# Substitutions in a minibinder against a DUF2288 protein

The target is a DUF2288 family protein from Pseudomonadota, possibly a single domain of it. Its binding site combines helices, strands and loops, with both nonpolar and charged side chains. The binder has 80 residues. Nothing here has been made or tested: all structures and outcomes are computed.

Target sequence: MSDETPCYSKTDLLQQTARISWQELERHFARGVVLQVDPALDLVEVATRFVNDDRETVEGWLTSGQVRHLPDDIARDWNARNPELWAAVVAPWIVVQEHETRRAGGIDTPAY

Starting binder: SVNPVRLALKLMDAMDDAEERLKKGLPGIVELPVTKEEKEAYEKYLKAYESKEYEPFYFGLKLLFKMIEKKGFKIRFRLQ

The two are predicted to dock like this:
């Protein structure tokens, strides 16, 4: 087998993730390329397996629904709450997970 | 701030617009409205891609540039 496929580390992918807002995702969601990653999974690990073409692991997540097309009801929830979202681009997909950076208190007033 | 994920998201949006124009018989041009800072960042990553230099921090843009090349699209910056 040829070694022409790059093998990316988890560290490589960590630097290719960012906090984003729903407004930055909305047009891409309309195009069907946004995948929700289950909160129990590590987003960076998921992105790493995607770029390394780990078909068995990725297929398992898709079959179980741990990685799935973002449902409309969750998209509406994110639009209303504007939570912090954590994302990576693993073309043609955008893998996204809600980031838990705010705990109780509610001192920080949302933009809406 | 200029972040490679945000650069990739903007590029994906522009690529989709280019596909729609192509379907209507117009040229497949990936037109990017950019700040000066964004333009410089895109140009840096594009040069690295064209030179085939390894740069682990731009994998998302590398894949998109490859798709643009395969489709025969051209990138055009529009400074804002």
């Amino acid at each position: 087998m040829s070694d022409e496929t790059p093998c990316y580390s988890k560290t490589d992918l960590l630097q290719q993730t960012a906090r984003i807002s729903w407004q930055e995702l909305e047009r891409h969601f309309a195009r069907g390329v946004v995948l929700q990653v289950d909160p129990a999974l590590d987003l960076v690990e998921v992105a790493t397996r995607f770029v390394n073409d780990d078909r068995e692991t990725v297929e398992g997540w898709l079959t179980s629904g741990q990685v799935r097309h973002l449902p409309d009801d969750i998209a509406r929830d994110w639009n209303a709450r504007n939570p912090e979202l954590w994302a990576a681009v693993v073309a043609p997909w955008i893998v996204v997970q809600e980031h838990e950076t705010r705990r109780a208190g509610g001192i920080d007033t949302p933009a809406y | 701030s200029v972040n490679p994920v945000r650069l990739a998201l903007k590029l994906m949006d522009a690529m989709d617009d280019a596909e729609e124009r192509l379907k209507k018989g117009l040229p497949g041009i990936v037109e990017l409205p950019v700040t000066k800072e964004e333009k410089e960042a895109y140009e840096k990553y594009l040069k690295a891609y064209e030179s085939k230099e390894y740069e682990p921090f731009y994998f998302g843009l590398k894949l998109l540039f490859k798709m643009i090349e395969k489709k025969g699209f051209k990138i055009r910056f529009r400074l804002q």

At the start, the binder's first helix lies along the target's strands and reaches target E24, R27 and R31. A binder loop and the third helix meet the area around target Y8, Q16 and A91. Each variant is made from, and compared with, the best design so far. Substitutions are always in the binder.

## R6->N and F57->Y

Q: What do R6->N and F57->Y do to the predicted interaction?

A: They loosen it, and the starting design stays. Binder R6 originally forms a salt bridge with target E24 and a hydrogen bond to the target's R19 backbone, while binder F57 rests against target Q15. The variant cannot be placed reliably, so its contacts are unknown. Short, neutral asparagine cannot form a salt bridge, a plausible cause.

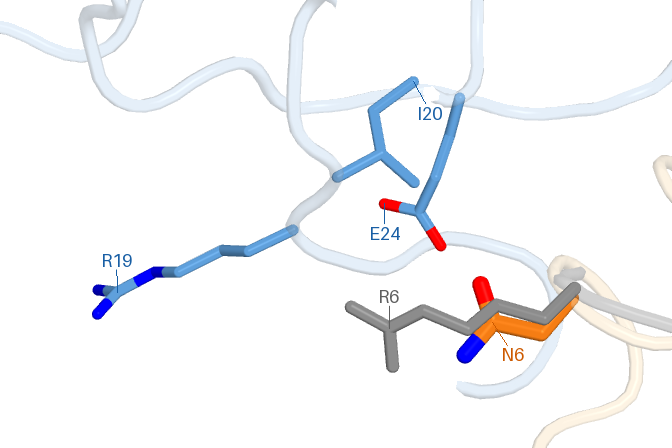
R6->N near target R19, I20 and E24, with the old side chain gray, the new one orange and target residues blue. Each close-up shows one of several predicted models, with close polar atoms joined by dashes; the text counts only contacts that most of the models share.

## R6->N and P56->Y

Q: Do R6->N and P56->Y favour binding or disfavour it?

A: They are predicted to disfavour it and are dropped. Binder P56, in the loop, originally touches target D12, and the variant's placement is again uncertain. The shared R6->N is a natural suspect, though either tyrosine could also do harm.

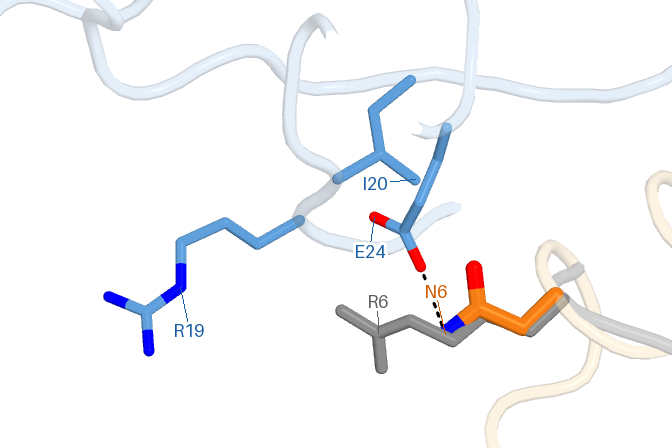
R6->N beside target R19, I20 and E24.

## N3->I, D17->S and K62->E

Q: Is the N3->I, D17->S, K62->E variant better, worse or a tie?

A: A predicted tie, so it is not kept. Binder D17 loses its salt bridge with target R27, position 3 loses slight contact with target A18, and position 62 still grazes target Y8. Binder V2 gains target A18 while binder L64 leaves target A91. The lost bridge appears dispensable, perhaps because binder D13 also pairs with target R27.

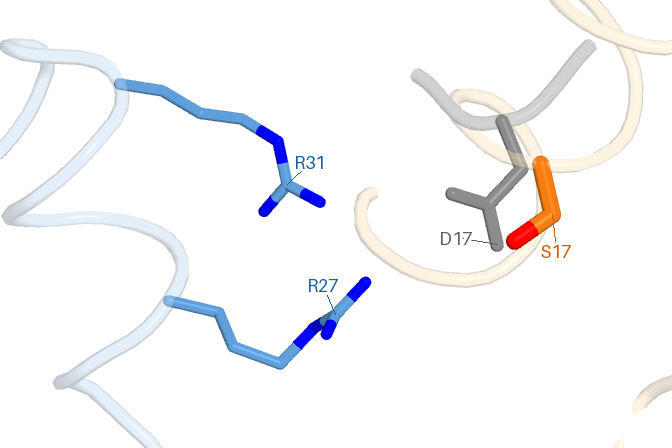
D17->S near target R27 and R31.

## P4->S and Y58->F

Q: Does binding rise after P4->S and Y58->F?

A: No, predicted binding stays flat, and neither is kept. Binder P4 only brushes target Q15 and Q16, whereas serine hydrogen-bonds to the latter. Position 58 skims target Q16 with either ring. An added hydrogen bond may gain little when it replaces bonds to water.

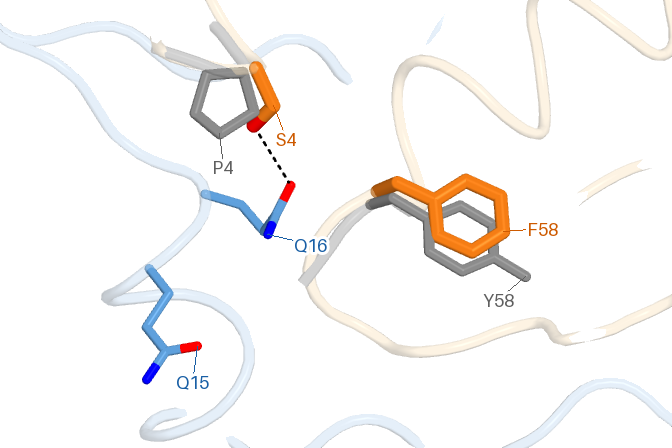
P4->S and Y58->F with target Q15 and Q16.

## L9->F and D13->N

Q: How do L9->F and D13->N affect the interaction?

A: They loosen it greatly in the prediction and are discarded. Binder L9 originally nestles against target I20, V89 and I94, and binder D13 forms salt bridges with target R27 and R31. No reliable arrangement emerges for the variant. The ring may crowd the nonpolar patch and asparagine removes a complementary charge, but their effects cannot be separated.

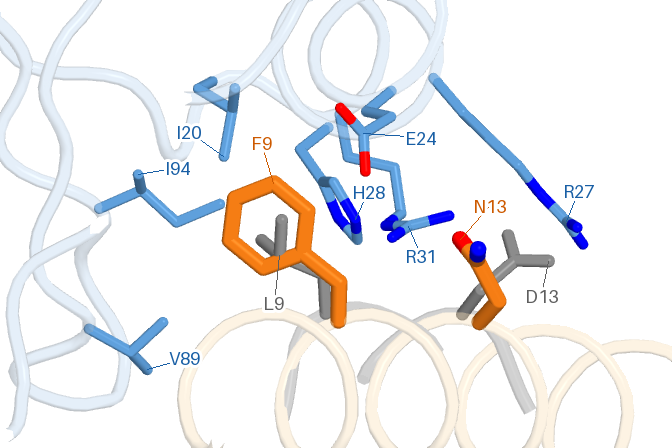
L9->F and D13->N among target I20, R27, R31, V89 and I94.

## Y58->V and F59->Y

Q: Do Y58->V and F59->Y favour binding or disfavour it?

A: Neither, the prediction suggests, so the starting design stays. Like the phenylalanine in the binder's third helix, tyrosine lies against target Y8 and V51, but it meets target Q16 through a backbone hydrogen bond in place of packing. Position 58 remains marginal, apparently needing no ring.

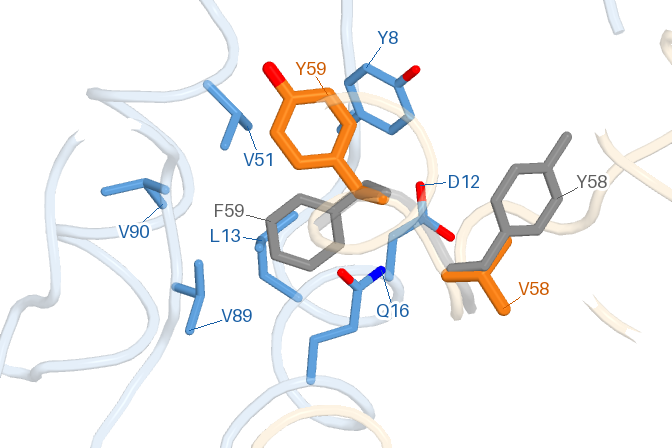
F59->Y and Y58->V near target Y8, Q16 and V51.

## A8->R and F57->E

Q: Better, worse or tie: where does A8->R with F57->E fall?

A: Better, as computed, and this becomes the best design so far. Binder R8 keeps alanine's contact with target V89 and adds a hydrogen bond to target Q16; arginine's long stem and polar tip plausibly suit that mixed surface. Binder E57 gives up target Q15 and only grazes target Q16. Binder P4 settles against target Q16 and A18, while binder D13 loses its bridge to target R31. Neither substitution can take sole credit.

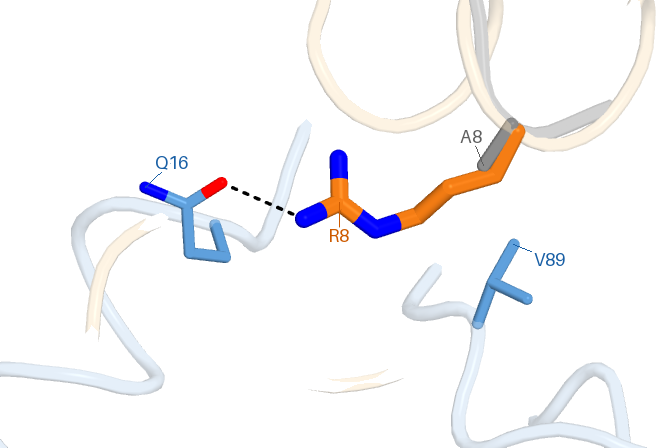
A8->R with target Q16 and V89.

## N3->F and E57->G

Q: Does binding rise after N3->F and E57->G?

A: No, it is predicted to fall sharply, and both are dropped. Binder N3 by now hydrogen-bonds to the target's R19 backbone, whereas phenylalanine finds no lasting contact. Position 57 still just brushes target Q16. Binder P4, V5 and R6 lose target A18, A87 and I20 respectively, suggesting a shifted helix tip. The earlier N3->I variant tied, but its parent lacked this hydrogen bond.

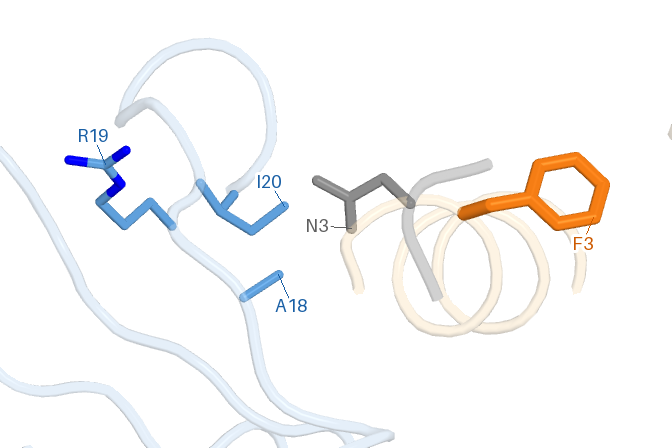
N3->F beside target A18, R19 and I20.

## P4->F and F59->I

Q: What do P4->F and F59->I do to the interaction?

A: They severely loosen the modelled interaction and are not kept. Beforehand, binder P4 sits against target Q16 and A18, and binder F59 against target Y8, L13, Q16, V51 and V90. Both patches change at once and the variant's position is unresolved, so contacts cannot identify the cause.

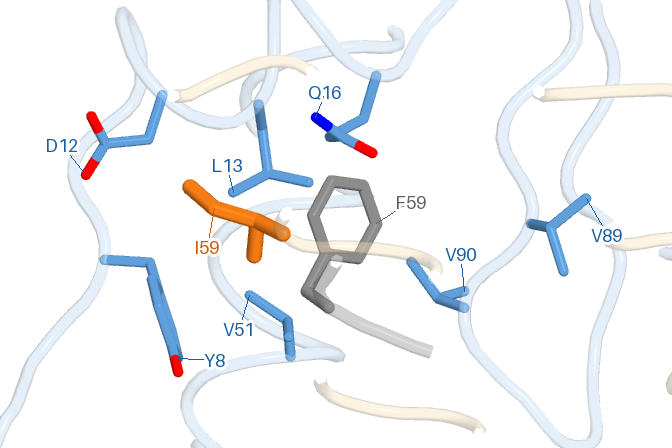
F59->I near target Y8, L13, Q16, V51 and V90.

## F59->V, G60->S and L63->M

Q: Do F59->V, G60->S and L63->M favour binding or disfavour it?

A: They favour it in the prediction, giving a new best design so far. Binder V59 retains target Y8, L13 and V51 and adds a backbone hydrogen bond to target Q16. Binder G60 had no steady contact, but serine hydrogen-bonds to target Q16 and the target's V89 backbone. Binder M63 keeps leucine's contact with target A91. A smaller residue at 59 may let the helix approach these polar partners, though the gain belongs to the whole set.

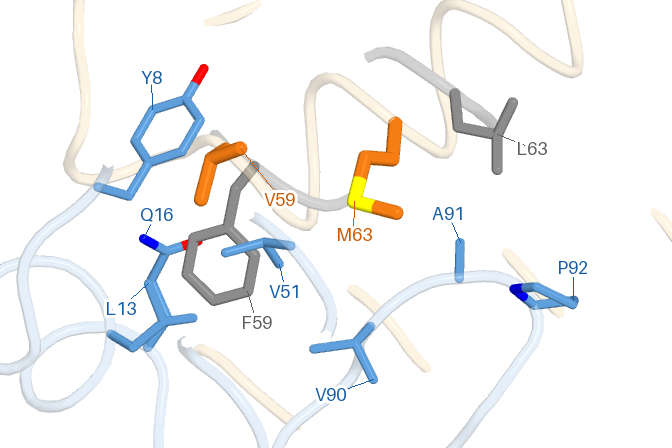
F59->V and L63->M near target Y8, L13, V51 and A91.

## R8->F and Y54->I

Q: Is the R8->F, Y54->I variant better, worse or a tie?

A: Worse, as predicted here, and it is set aside. Binder F8 touches target V89 and I94 but loses arginine's hydrogen bond to target Q16, and binder L9 loses target I94. Position 54 contacts target P6 either way. The ring may simply compete with its neighbour for the same surface.

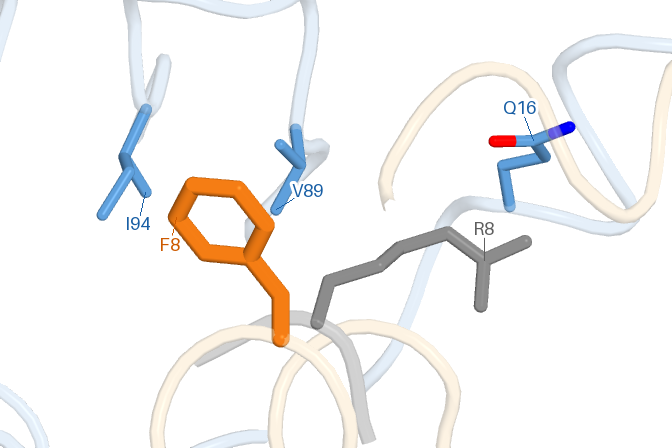
R8->F with target Q16, V89 and I94.

## R6->Y and D13->Y

Q: Does binding rise after R6->Y and D13->Y?

A: No, predicted binding falls, so both are dropped. Binder Y6 lies against target E24 and binder Y13 against target R27, but the former salt bridges to target E24, R27 and R31 are gone. Neutral rings seem a poor exchange for opposite charges here.

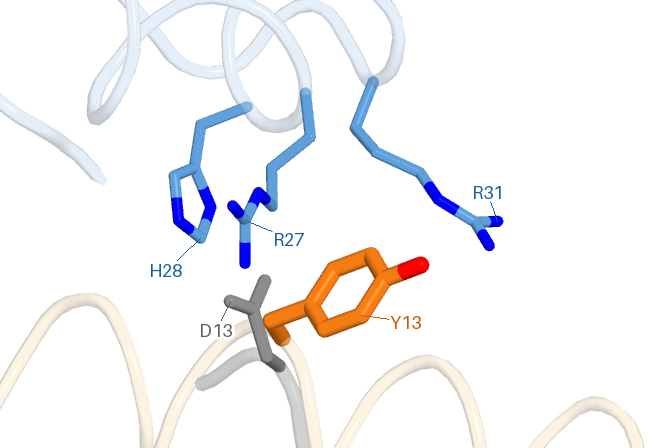
D13->Y beside target R27, H28 and R31.

## Y58->D

Q: What does Y58->D do to the interaction?

A: It loosens the computed interaction and is not kept. Both side chains merely skim target Q16, so direct contacts do not explain this. However, binder R8 and P56 lose their hydrogen bonds to target Q16. Since phenylalanine and valine appeared tolerable, a charge here may disturb the loop.

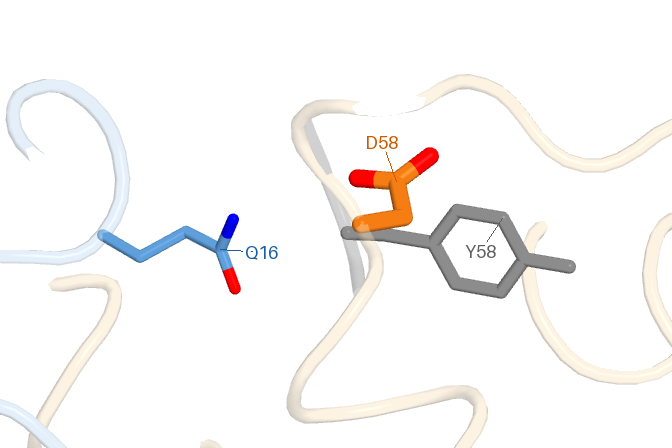
Y58->D near target Q16.

## P56->G

Q: Does P56->G favour binding or disfavour it?

A: It is predicted to favour it, and this becomes the best design so far. Glycine gives up proline's packing against target Y8 and D12 while keeping the backbone hydrogen bond to target Q16. Lost contacts do not explain a gain; perhaps glycine lets the loop relax.

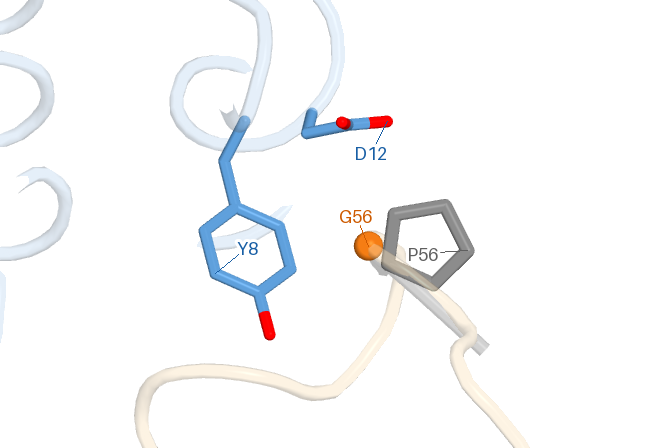
P56->G beside target Y8 and D12.

## D16->A and E55->N

Q: Better, worse or tie: where does D16->A with E55->N fall?

A: Better in the prediction, so both are carried forward. Binder A16 still touches target R31 but loses aspartate's salt bridge, and binder D13 picks up a bridge to that arginine. Binder N55 grazes target Y8, where glutamate had no stable contact. One well-placed acid may suffice for target R31, though neither substitution is tried alone.

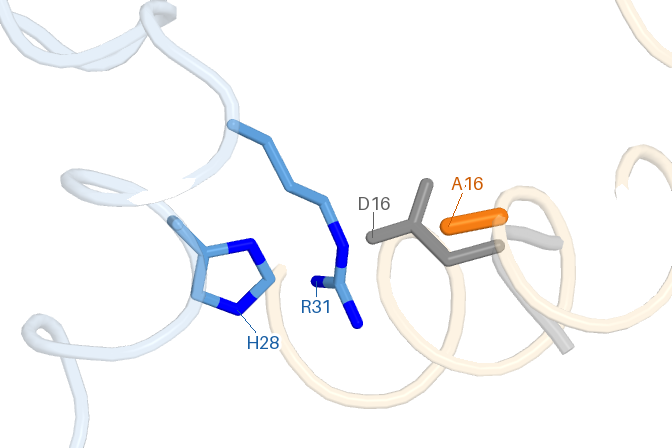
D16->A near target H28 and R31.

## P4->R and R6->E

Q: Does binding rise after P4->R and R6->E?

A: No, it falls steeply in the model, and both are discarded. Binder E6 puts a negative charge near target E24, replacing a salt bridge with likely repulsion. Binder R4 gives up proline's seat on target Q16 and A18 and only brushes target Q15. Either could contribute.

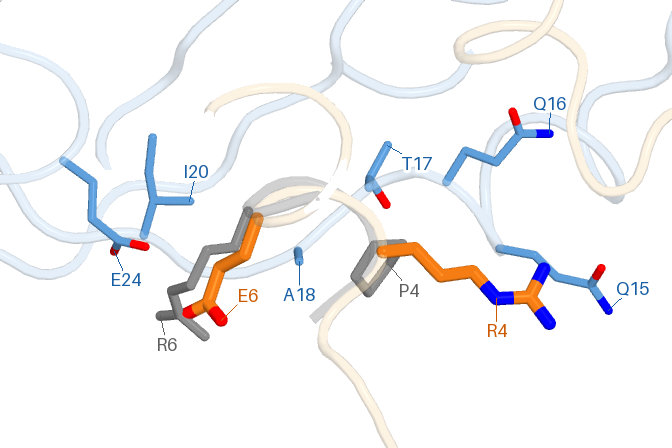
P4->R and R6->E near target Q15, Q16, A18 and E24.

## Y58->T and S60->Y

Q: How do Y58->T and S60->Y affect the interaction?

A: They greatly loosen the predicted interaction and are dropped. Binder Y60 reaches the target's D12 backbone and lies against target L13 and Q16, but serine's hydrogen bonds to target Q16 vanish, as does that of binder G56. Binder T58 has no steady contact. The bulky ring probably disrupts a close polar fit, though threonine may also unsettle the loop.

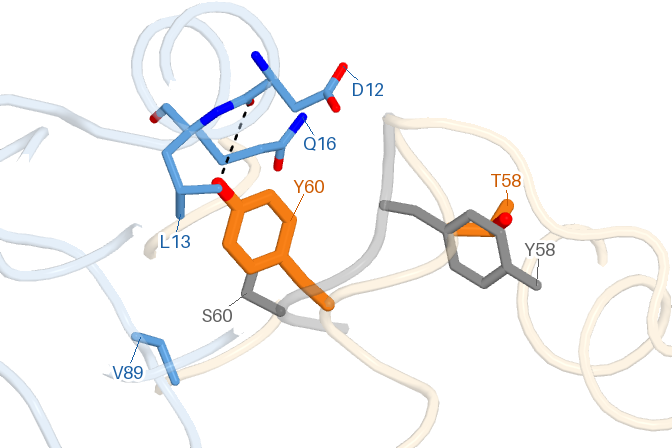
S60->Y and Y58->T with target D12, L13 and Q16.

## L9->Y

Q: Does L9->Y favour binding or disfavour it?

A: It strongly disfavours predicted binding and is not kept. Binder L9 fits among target I20, L25, H28 and I94; with tyrosine, the binder cannot be placed reliably. Alongside the L9->F variant, this lone substitution suggests that the pocket cannot accommodate an aromatic ring.

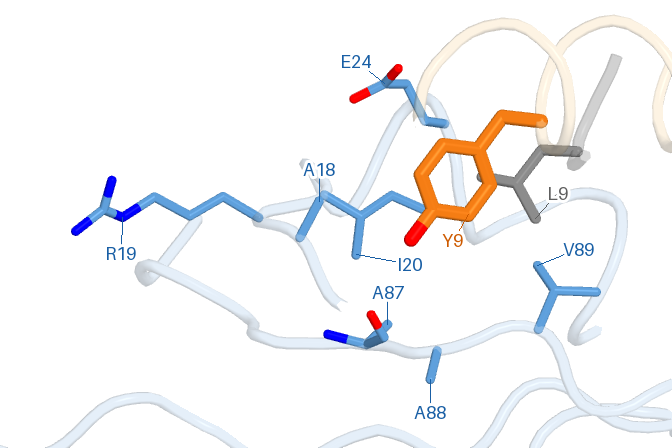
L9->Y near target I20, E24 and V89.

## P4->K and V5->G

Q: Is the P4->K, V5->G variant better, worse or a tie?

A: Far worse, as computed, and it is discarded. Binder V5 originally rests on target T17, A18, I20 and A87, whereas glycine makes only faint contact. Binder K4 trades target Q16 and A18 for a hydrogen bond to target Q15, and binder L9 loses target L25 and H28. Removing valine and introducing a long side chain may together unseat the helix.

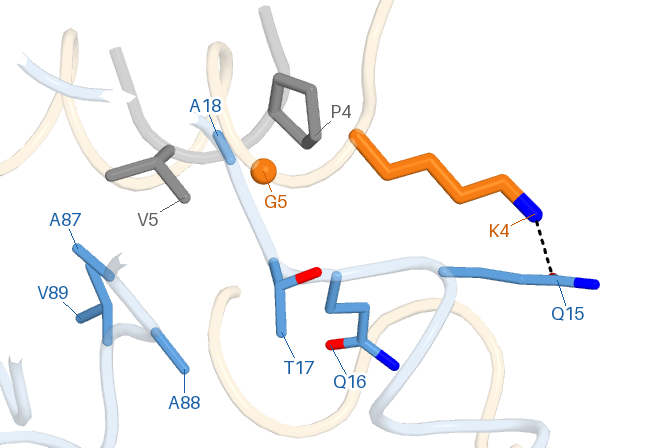
V5->G and P4->K near target Q15, Q16, T17, A18 and A87.

## What this target wants

The best design overall carries A8->R, D16->A, E55->N, P56->G, F57->E, F59->V, G60->S and L63->M. It is predicted to bind far better than the start, with a confidently modelled interface.

Final binder: SVNPVRLRLKLMDAMADAEERLKKGLPGIVELPVTKEEKEAYEKYLKAYESKEYNGEYVSLKMLFKMIEKKGFKIRFRLQ

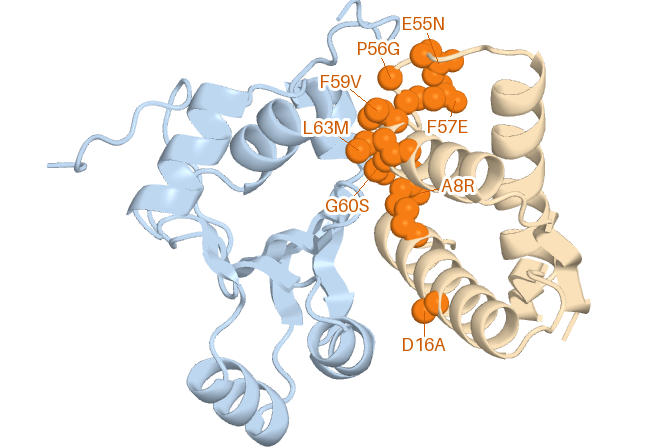
The whole final complex, with the target pale blue, the binder pale orange and side chains that differ from the start as orange spheres.

Along the binder's first helix, the predictions favour compact nonpolar residues: P4 and V5 against target A18, and L9 among target I20, L25, H28 and I94, with binder M12 covering target V89 and I94. They also favour complementary charges, with binder R6 facing target E24 and binder D13 facing target R27 and R31.

Target Q16 is the polar hub, meeting the side chains of binder R8 and S60 and the backbone of the loop and third helix. Nearby, the predictions favour glycine at binder position 56 and nonpolar V59 and M63 against target Y8, L13, V51 and A91.

The clearest things to avoid are tyrosine at binder position 9 and aspartate at 58. Combined substitutions also argue against bulk at binder positions 4 and 60, glycine at 5, and removing or reversing the charges at 6 and 13.